Researcher: What surface does this nanobody cover on its target, a DUF1801 domain-containing protein from an unclassified Roseibium?

The target sequence is: MKEETQSDEIYGHYAPPVRQRLLQLRRLILETARKNAAVGDLQETLKWGQPSFMTVKPKTGTTIRIDKDKSEVSDVVLFVHCQTSLVSEWRVLYPHLCFGGNRSVHFRADEPLPEAEISQMVSMALRYHLYKAPRTVS

The starting nanobody is: QVQLQESGGGLVQPGGSLRLSCIASGRIGSDSFMGWFRQVPGKERTFVSGISVIDDTTYYVNSVKGRFTISRDRAKNTVYLQMNSLKPEDTAVYYCAAGPIDSDDYYWGQGTQVTVSS

Backbone model:
């Protein structure tokens, strides 16, 4: 079926300002995956109602989820699996961004999305199993 | 270790209402969701609505938004789906599900049939 129909089912329930910002995040995720030949095919679906992105065949990274943030109408959040080291690494790289625990980075409505930083964080998530894989020791 | 039991399905006319219930037994972790999926014969199960166990944040696919309401009773460990303005397209087996947000494996109920006959 058309990608527009699936996109409406996934994103259509968000209020327009939030939906627009989530679609910006979606674009950055898809573009980052397309630009990296090592990243497997990207499957977009709902994980308990949250838009989610999984690398498949091969599975090169950890699942990314995005959603509205609870604190503000147009704030958005990107989640990764809480058992990864991604958020701790991102805190070192981008100490001025707002992180939650071991699983989230938060973007306020009153500022444009920091696209370069987001693209780098997404690249790290989509390749997480490539750079965290055990090294062969001979 | 978690068992889910649905009830409340049935036959209803278009425009009618039904209320589904799902009682959970066993521990559901605080980093989990409970919710509803549905399946039409010959197709895969699809997400309908979910609720966060920790803060009761609710989620809906767009096709049911405004017509369905998910809620839960923490004391009874029960999740509900109020289905209003039912359409023939809502005809399906409805499954209760639960699991951690980061898991790919869910606990499932046996399902309850909802039929909206024109």
């Amino acid at each position: 079926m058309k990608e527009e129909t699936q996109s409406d089912e996934i994103y259509g329930h968000y209020a327009p300002p939030v939906r627009q910002r989530l679609l910006q995040l979606r674009r950055l995720i898809l573009e980052t995956a397309r630009k990296n030949a090592a990243v497997g095919d990207l499957q977009e679906t709902l994980k308990w109602g949250q838009p989610s992105f999984m690398t498949v065949k091969p599975k090169t990274g950890t699942t990314i989820r995005i959603d509205k943030d609870k604190s503000e109408v147009s704030d958005v959040v990107l989640f990764v699996h809480c058992q990864t080291s991604l958020v701790s690494e991102w805190r070192v790289l981008y100490p001025h961004l707002c992180f939650g625990g071991n699983r989230s980075v938060h973007f306020r409505a009153d500022e444009p999305l920091p696209e370069a930083e987001i693209s780098q964080m997404v690249s790290m998530a989509l390749r997480y199993h490539l750079y965290k894989a055990p090294r062969t020791v001979s | 270790q978690v068992q889910l039991q649905e009830s409340g399905g049935g036959l209803v006319q278009p425009g009618g209402s039904l209320r589904l219930s799902c009682i959970a037994s066993g521990r559901i972790g605080s980093d989990s969701f409970m919710g509803w999926f549905r399946q039409v014969p010959g197709k895969e199960r699809t997400f309908v609505s979910g609720i966060s166990v920790i803060d009761d944040t609710t989620y809906y696919v767009n096709s049911v938004k405004g017509r369905f309401t998910i809620s839960r009773d923490r004391a009874k460990n029960t999740v509900y789906l109020q289905m209003n303005s039912l359409k023939p397209e809502d005809t399906a087996v409805y499954y209760c599900a639960a699991g951690p947000i980061d898991s790919d494996d869910y606990y499932w109920g046996q399902g309850t049939q909802v039929t909206v006959s024109s």

Modeller: It covers a patch of strands and loops, plus part of a helix. All structures and binding outcomes here are computational estimates, and none has been measured. Numbering is sequential along each chain, with no antibody scheme.

The target's W48 sits in a loop, surrounded by the binder's F33, F37, F47, I101 and Y106. Nearby, binder acids form salt bridges with basic target residues: D55 with K70, D104 with K47, D31 with R103, and D102 with R65 and R103. The binder's Y59 lies against target G49, Q50 and D67, while its framework residues V61, N62, S63 and K65 meet the target between D8 and H13. This is our first template, meaning the best design so far.

Researcher: What does D55→Y do in CDR2?

Modeller: It is predicted to diminish binding greatly. D55 rests against the target's K70 and pairs with its charge, whereas the tyrosine design has no reliable placement on the target. Losing the charge, adding a bulky ring or both may be responsible.

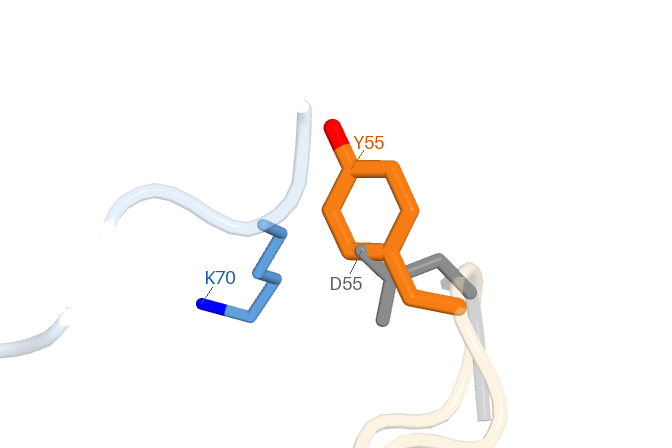
D55→Y beside target K70, with the old side chain in gray, the new one in orange and the target residue in blue. Throughout, dashed lines are the polar contacts of just the one model drawn; the text goes by what most predictions agree on, which may be fewer bonds.

Researcher: And D55→P together with G99→L in CDR3?

Modeller: That design underperforms badly in silico. Proline cannot keep the salt bridge to target K70, and leucine adds bulk where glycine only grazes target W48. The binding mode becomes uncertain, and either substitution could be the cause.

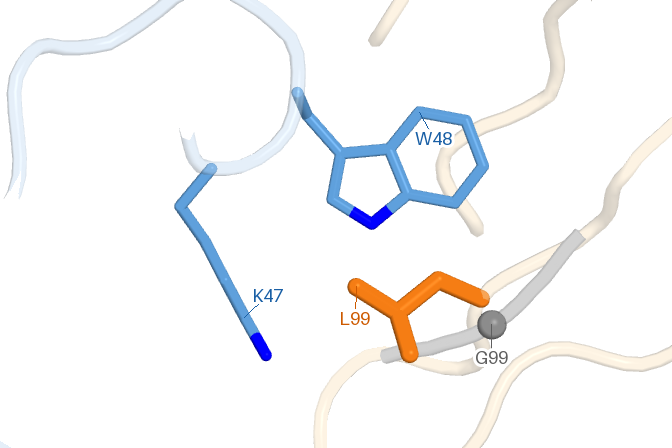
G99→L near target K47 and W48, with the variant laid onto the earlier design's pose.

Researcher: What about D102→F in CDR3?

Modeller: It is expected to hurt severely. The aspartate bridges to the target's R65 and R103 and leans on H81. No dependable complex emerges with phenylalanine, plausibly because a nonpolar ring leaves those arginines without this charge partner.

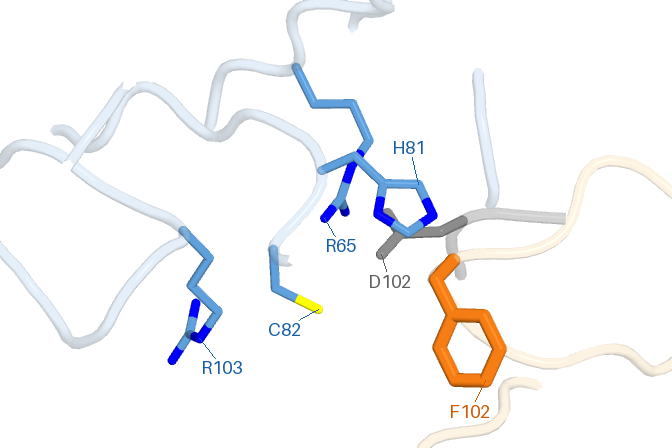
D102→F among target R65, H81, C82 and R103.

Researcher: How does G99→W fare alone?

Modeller: It is predicted to be highly damaging. Glycine hardly meets target W48, yet with tryptophan here the nanobody cannot be placed with confidence. I infer that the loop needs either the free space or the backbone flexibility that glycine provides.

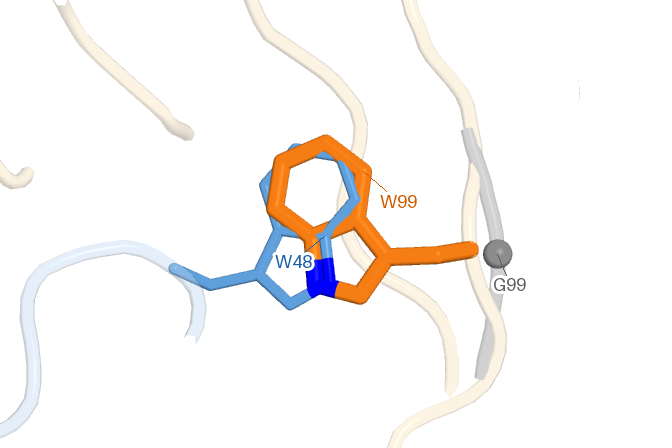
G99→W near target W48, with the variant superimposed on the earlier design's pose.

Researcher: What happens with D102→E?

Modeller: This design is predicted to bind more tightly, and it becomes the template. Glutamate keeps the salt bridges to target R65 and R103 and the packing on H81. It adds hydrogen bonds to H81 and the backbone of C82, and also rests against C82. Its extra methylene probably carries the same charge closer to that target loop.

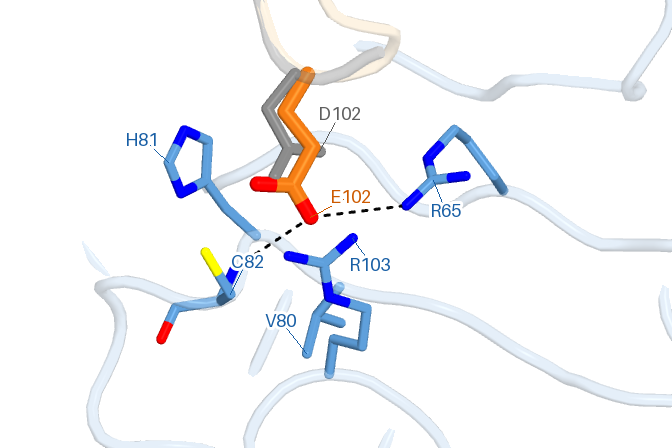
D102→E with target R65, V80, H81, C82 and R103.

Researcher: And G35→L in CDR1?

Modeller: Predicted binding is far weaker. G35 lies at the fringe of target W48, and the leucine design yields no trustworthy arrangement. A side chain here may crowd the space between the binder's F33 and F37 that receives the tryptophan.

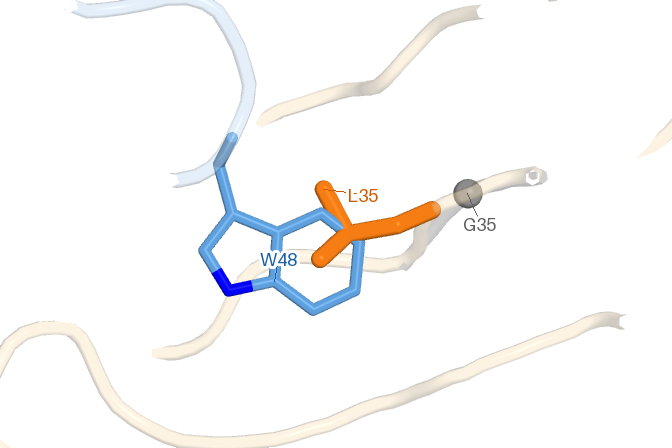
G35→L beside target W48, with the variant overlaid on the earlier design's pose.

Researcher: What comes of I54→S in CDR2 with P100→N in CDR3?

Modeller: The pair outperforms the template in silico, so both are carried forward. Position 54 has no persistent target contact before or after, and position 100 only brushes target W48 either way. The contacts do not explain the gain, and neither substitution can be credited alone.

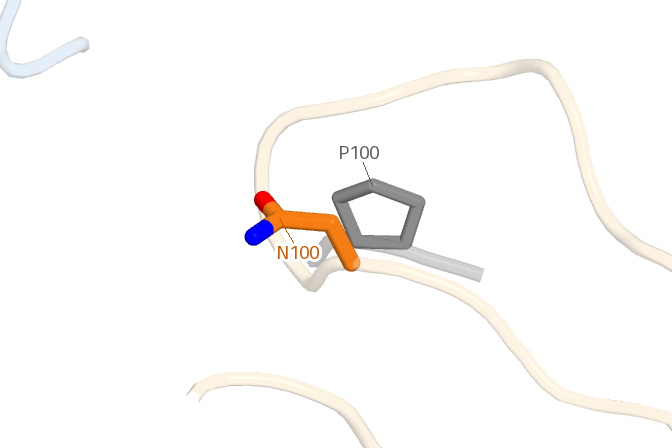
P100→N, with no target residue close enough to be drawn.

Researcher: How about G29→P in CDR1 with A98→Y in CDR3?

Modeller: Together they are predicted to boost binding, and both join the template. Position 29 still makes no lasting target contact, and tyrosine at 98 skims target W48 just as alanine does. The binder's A97 actually loses its packing on W48. The pair might help shape the loops, but the contacts offer no explanation.

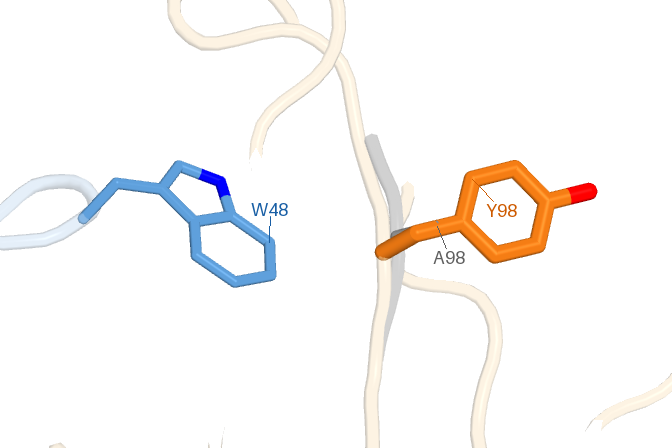
A98→Y near target W48.

Researcher: What if Y98→A and E102→D restore those starting residues?

Modeller: That is predicted to diminish binding sharply. The shorter acid keeps target R65 and H81 but loses the salt bridge to R103 and its hold on C82. The binder's I101 also slips off target Q50, while position 98 remains marginal to W48. This fits the idea that glutamate's reach matters, although removing the tyrosine may contribute.

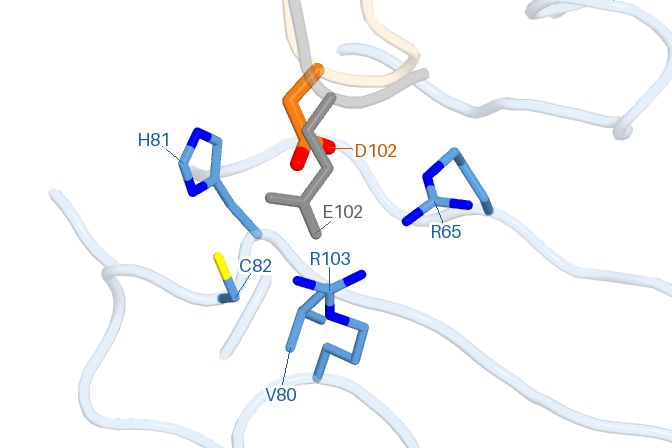
E102→D with target R65, V80, H81, C82 and R103.

Researcher: And D55→S combined with N100→Y?

Modeller: The design underperforms by a wide margin in silico. Serine replaces the salt bridge to target K70 with a hydrogen bond, and the binder's T57 loses its own hydrogen bond and packing with that lysine. Tyrosine at 100, like asparagine, scarcely reaches target W48. Every replacement of D55 so far removes the charge, which suggests a shared cause, though the effect of N100→Y cannot be separated.

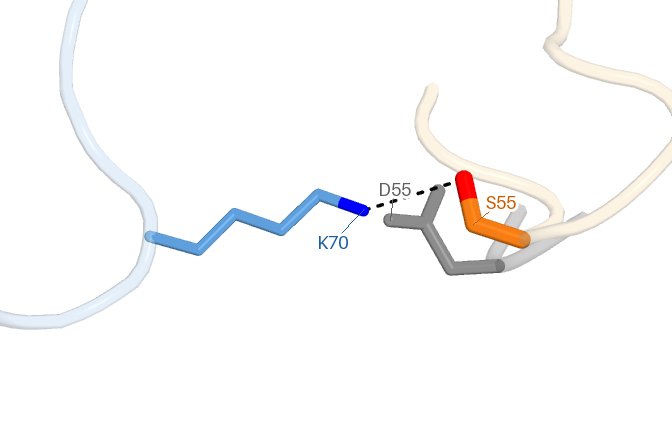
D55→S beside target K70.

Researcher: What do F33→R and G35→H do in CDR1?

Modeller: They are expected to hurt greatly. In the template, F33 lies against target W48 and G35 is just within reach of it. The new design has no well-defined position on the target. Trading an aromatic ring for a charge while filling the glycine's space probably disrupts the tryptophan's surroundings.

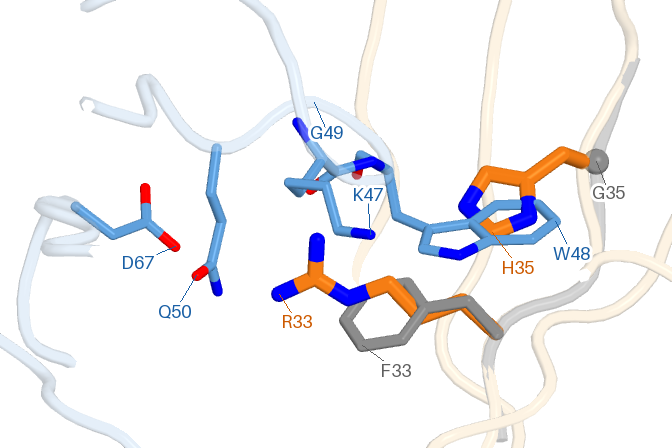
F33→R and G35→H near target K47, W48, G49, Q50 and D67, with the variant laid onto the earlier design's pose.

Researcher: What about F33→I with Y106→L in CDR3?

Modeller: This design is predicted to bind much more weakly. Both original rings press against target W48, and without them the model finds no convincing complex. The replacements are still hydrophobic, so the size or flat aromatic face of at least one ring seems to matter.

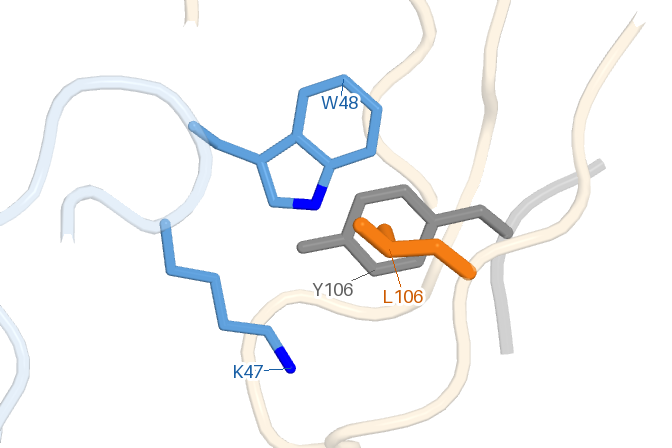
Y106→L near target K47 and W48.

Researcher: How do Y98→F and I101→M fare in CDR3?

Modeller: They are predicted to be strongly damaging. Methionine touches the same target residues as isoleucine, namely K47, W48, Q50 and R65, and position 98 stays at the edge of W48. The binder's E102 gains a hydrogen bond to target H81, which the current template lacks, but loses its packing and backbone hydrogen bond with C82. Losing isoleucine's branching or tyrosine's hydroxyl may shift the loop, though these modest contact changes hardly account for so large a drop.

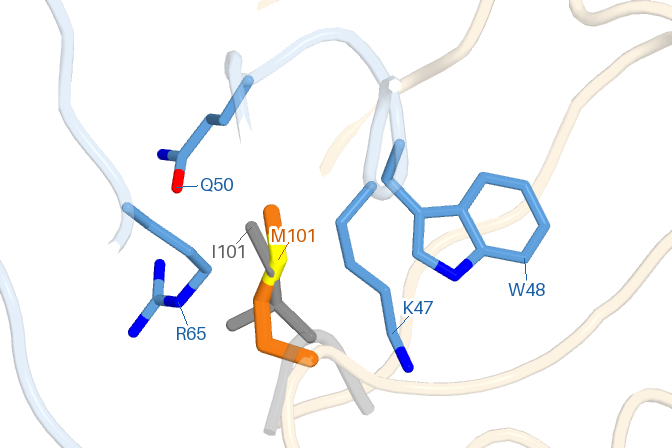
I101→M among target K47, W48, Q50 and R65.

Researcher: And G99→V with I101→Q?

Modeller: That pair underperforms heavily in silico. Valine adds a branched side chain at the glycine bordering target W48, and glutamine puts a polar amide where isoleucine nestles among K47, W48, Q50 and R65. The resulting complex is too uncertain to read. The outcome matches the other G99 replacements, so it says little about glutamine alone.

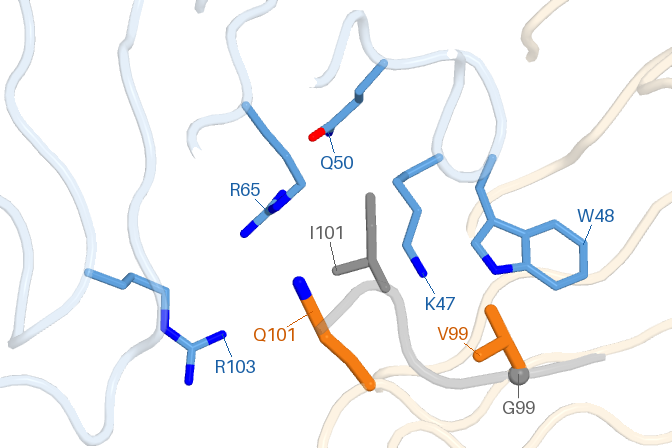
I101→Q and G99→V near target K47, W48, Q50, R65 and R103, with the variant superimposed on the earlier design's pose.

Researcher: What follows from F33→G with Y59→F in CDR2?

Modeller: A large loss of binding is predicted. Glycine gives up nearly all of F33's contact with target W48. Phenylalanine at 59 has no hydroxyl to bond with target D67, and it leaves Q50 and D67 to lie against W48 and G49. The binder's T57 also loses target K70, and its Y60 backbone loses a hydrogen bond to target H13. Binder D104 gains packing on target M54 and a salt bridge to target K59, which suggests a shifted interface whose new contacts do not repay the losses.

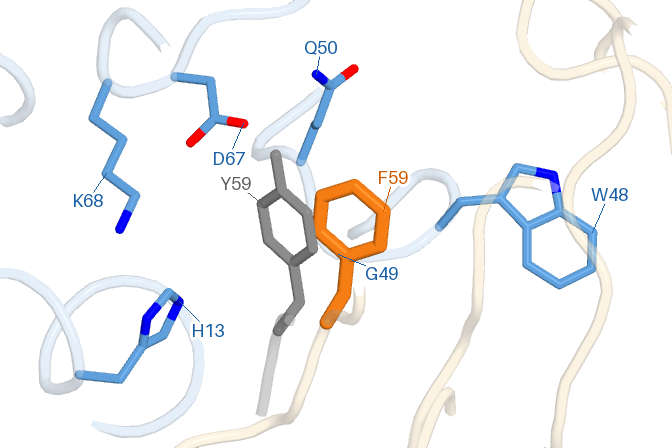
Y59→F with target H13, W48, G49, Q50, D67 and K68.

Researcher: And F33→R paired with Y98→A?

Modeller: It is expected to hurt considerably. Arginine still lies against target W48 and adds a hydrogen bond to its backbone. Position 98 stays peripheral, and the binder's A97 regains its contact with W48. However, binder T57 lets go of target K70, and binder Y59 loses its hydrogen bond to target D67. Local gains seem to come at the expense of CDR2, and either substitution could be responsible.

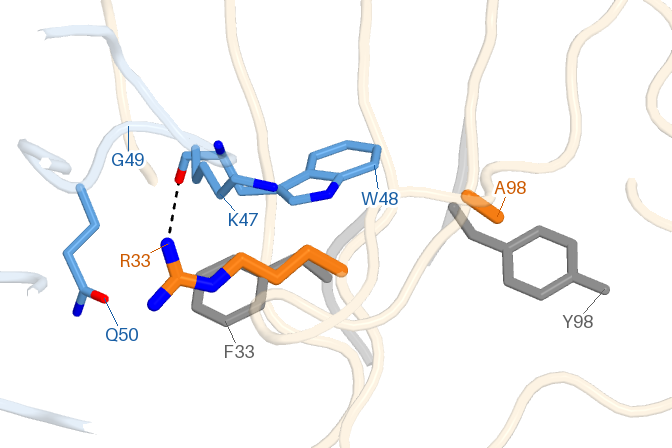
F33→R and Y98→A near target K47, W48, G49 and Q50.

Researcher: Which design comes out best overall?

Modeller: The one carrying G29→P, I54→S, A98→Y, P100→N and D102→E. It is predicted to bind far more tightly than the start, and its interface is modelled with confidence.

Its sequence is: QVQLQESGGGLVQPGGSLRLSCIASGRIPSDSFMGWFRQVPGKERTFVSGISVSDDTTYYVNSVKGRFTISRDRAKNTVYLQMNSLKPEDTAVYYCAYGNIESDDYYWGQGTQVTVSS

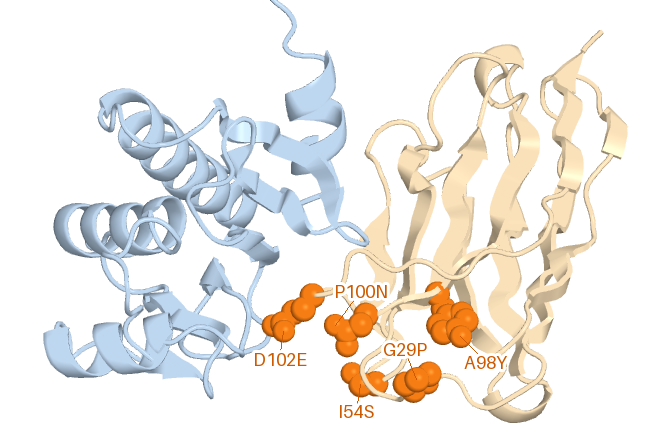
The whole final complex, with the target in pale blue, the binder in pale orange and the side chains that differ from the start as orange spheres.

Researcher: So what does this target want from a binder?

Modeller: The predictions favor a largely aromatic cradle for target W48, built from binder F33, F37, F47 and Y106 alongside I101, with glycine kept at 35 and 99. They favor acids facing the target's basic residues: D55 for K70, D104 for K47, and at 102 a glutamate long enough to engage R65, R103 and the C82 backbone. The best design also keeps Y59's hydrogen bond to target D67 and the framework contacts from target D8 to H13. The roles of the framework and D104 rest on modelled contacts alone, while P29 with Y98, and S54 with N100, are supported only as pairs.

The predictions disfavor bulk at 35 or 99 and loss of charge at 55 or 102. Designs replacing F33, Y59, I101 or Y106 also fare poorly, even with similar side chains, although each of those designs carries a second substitution.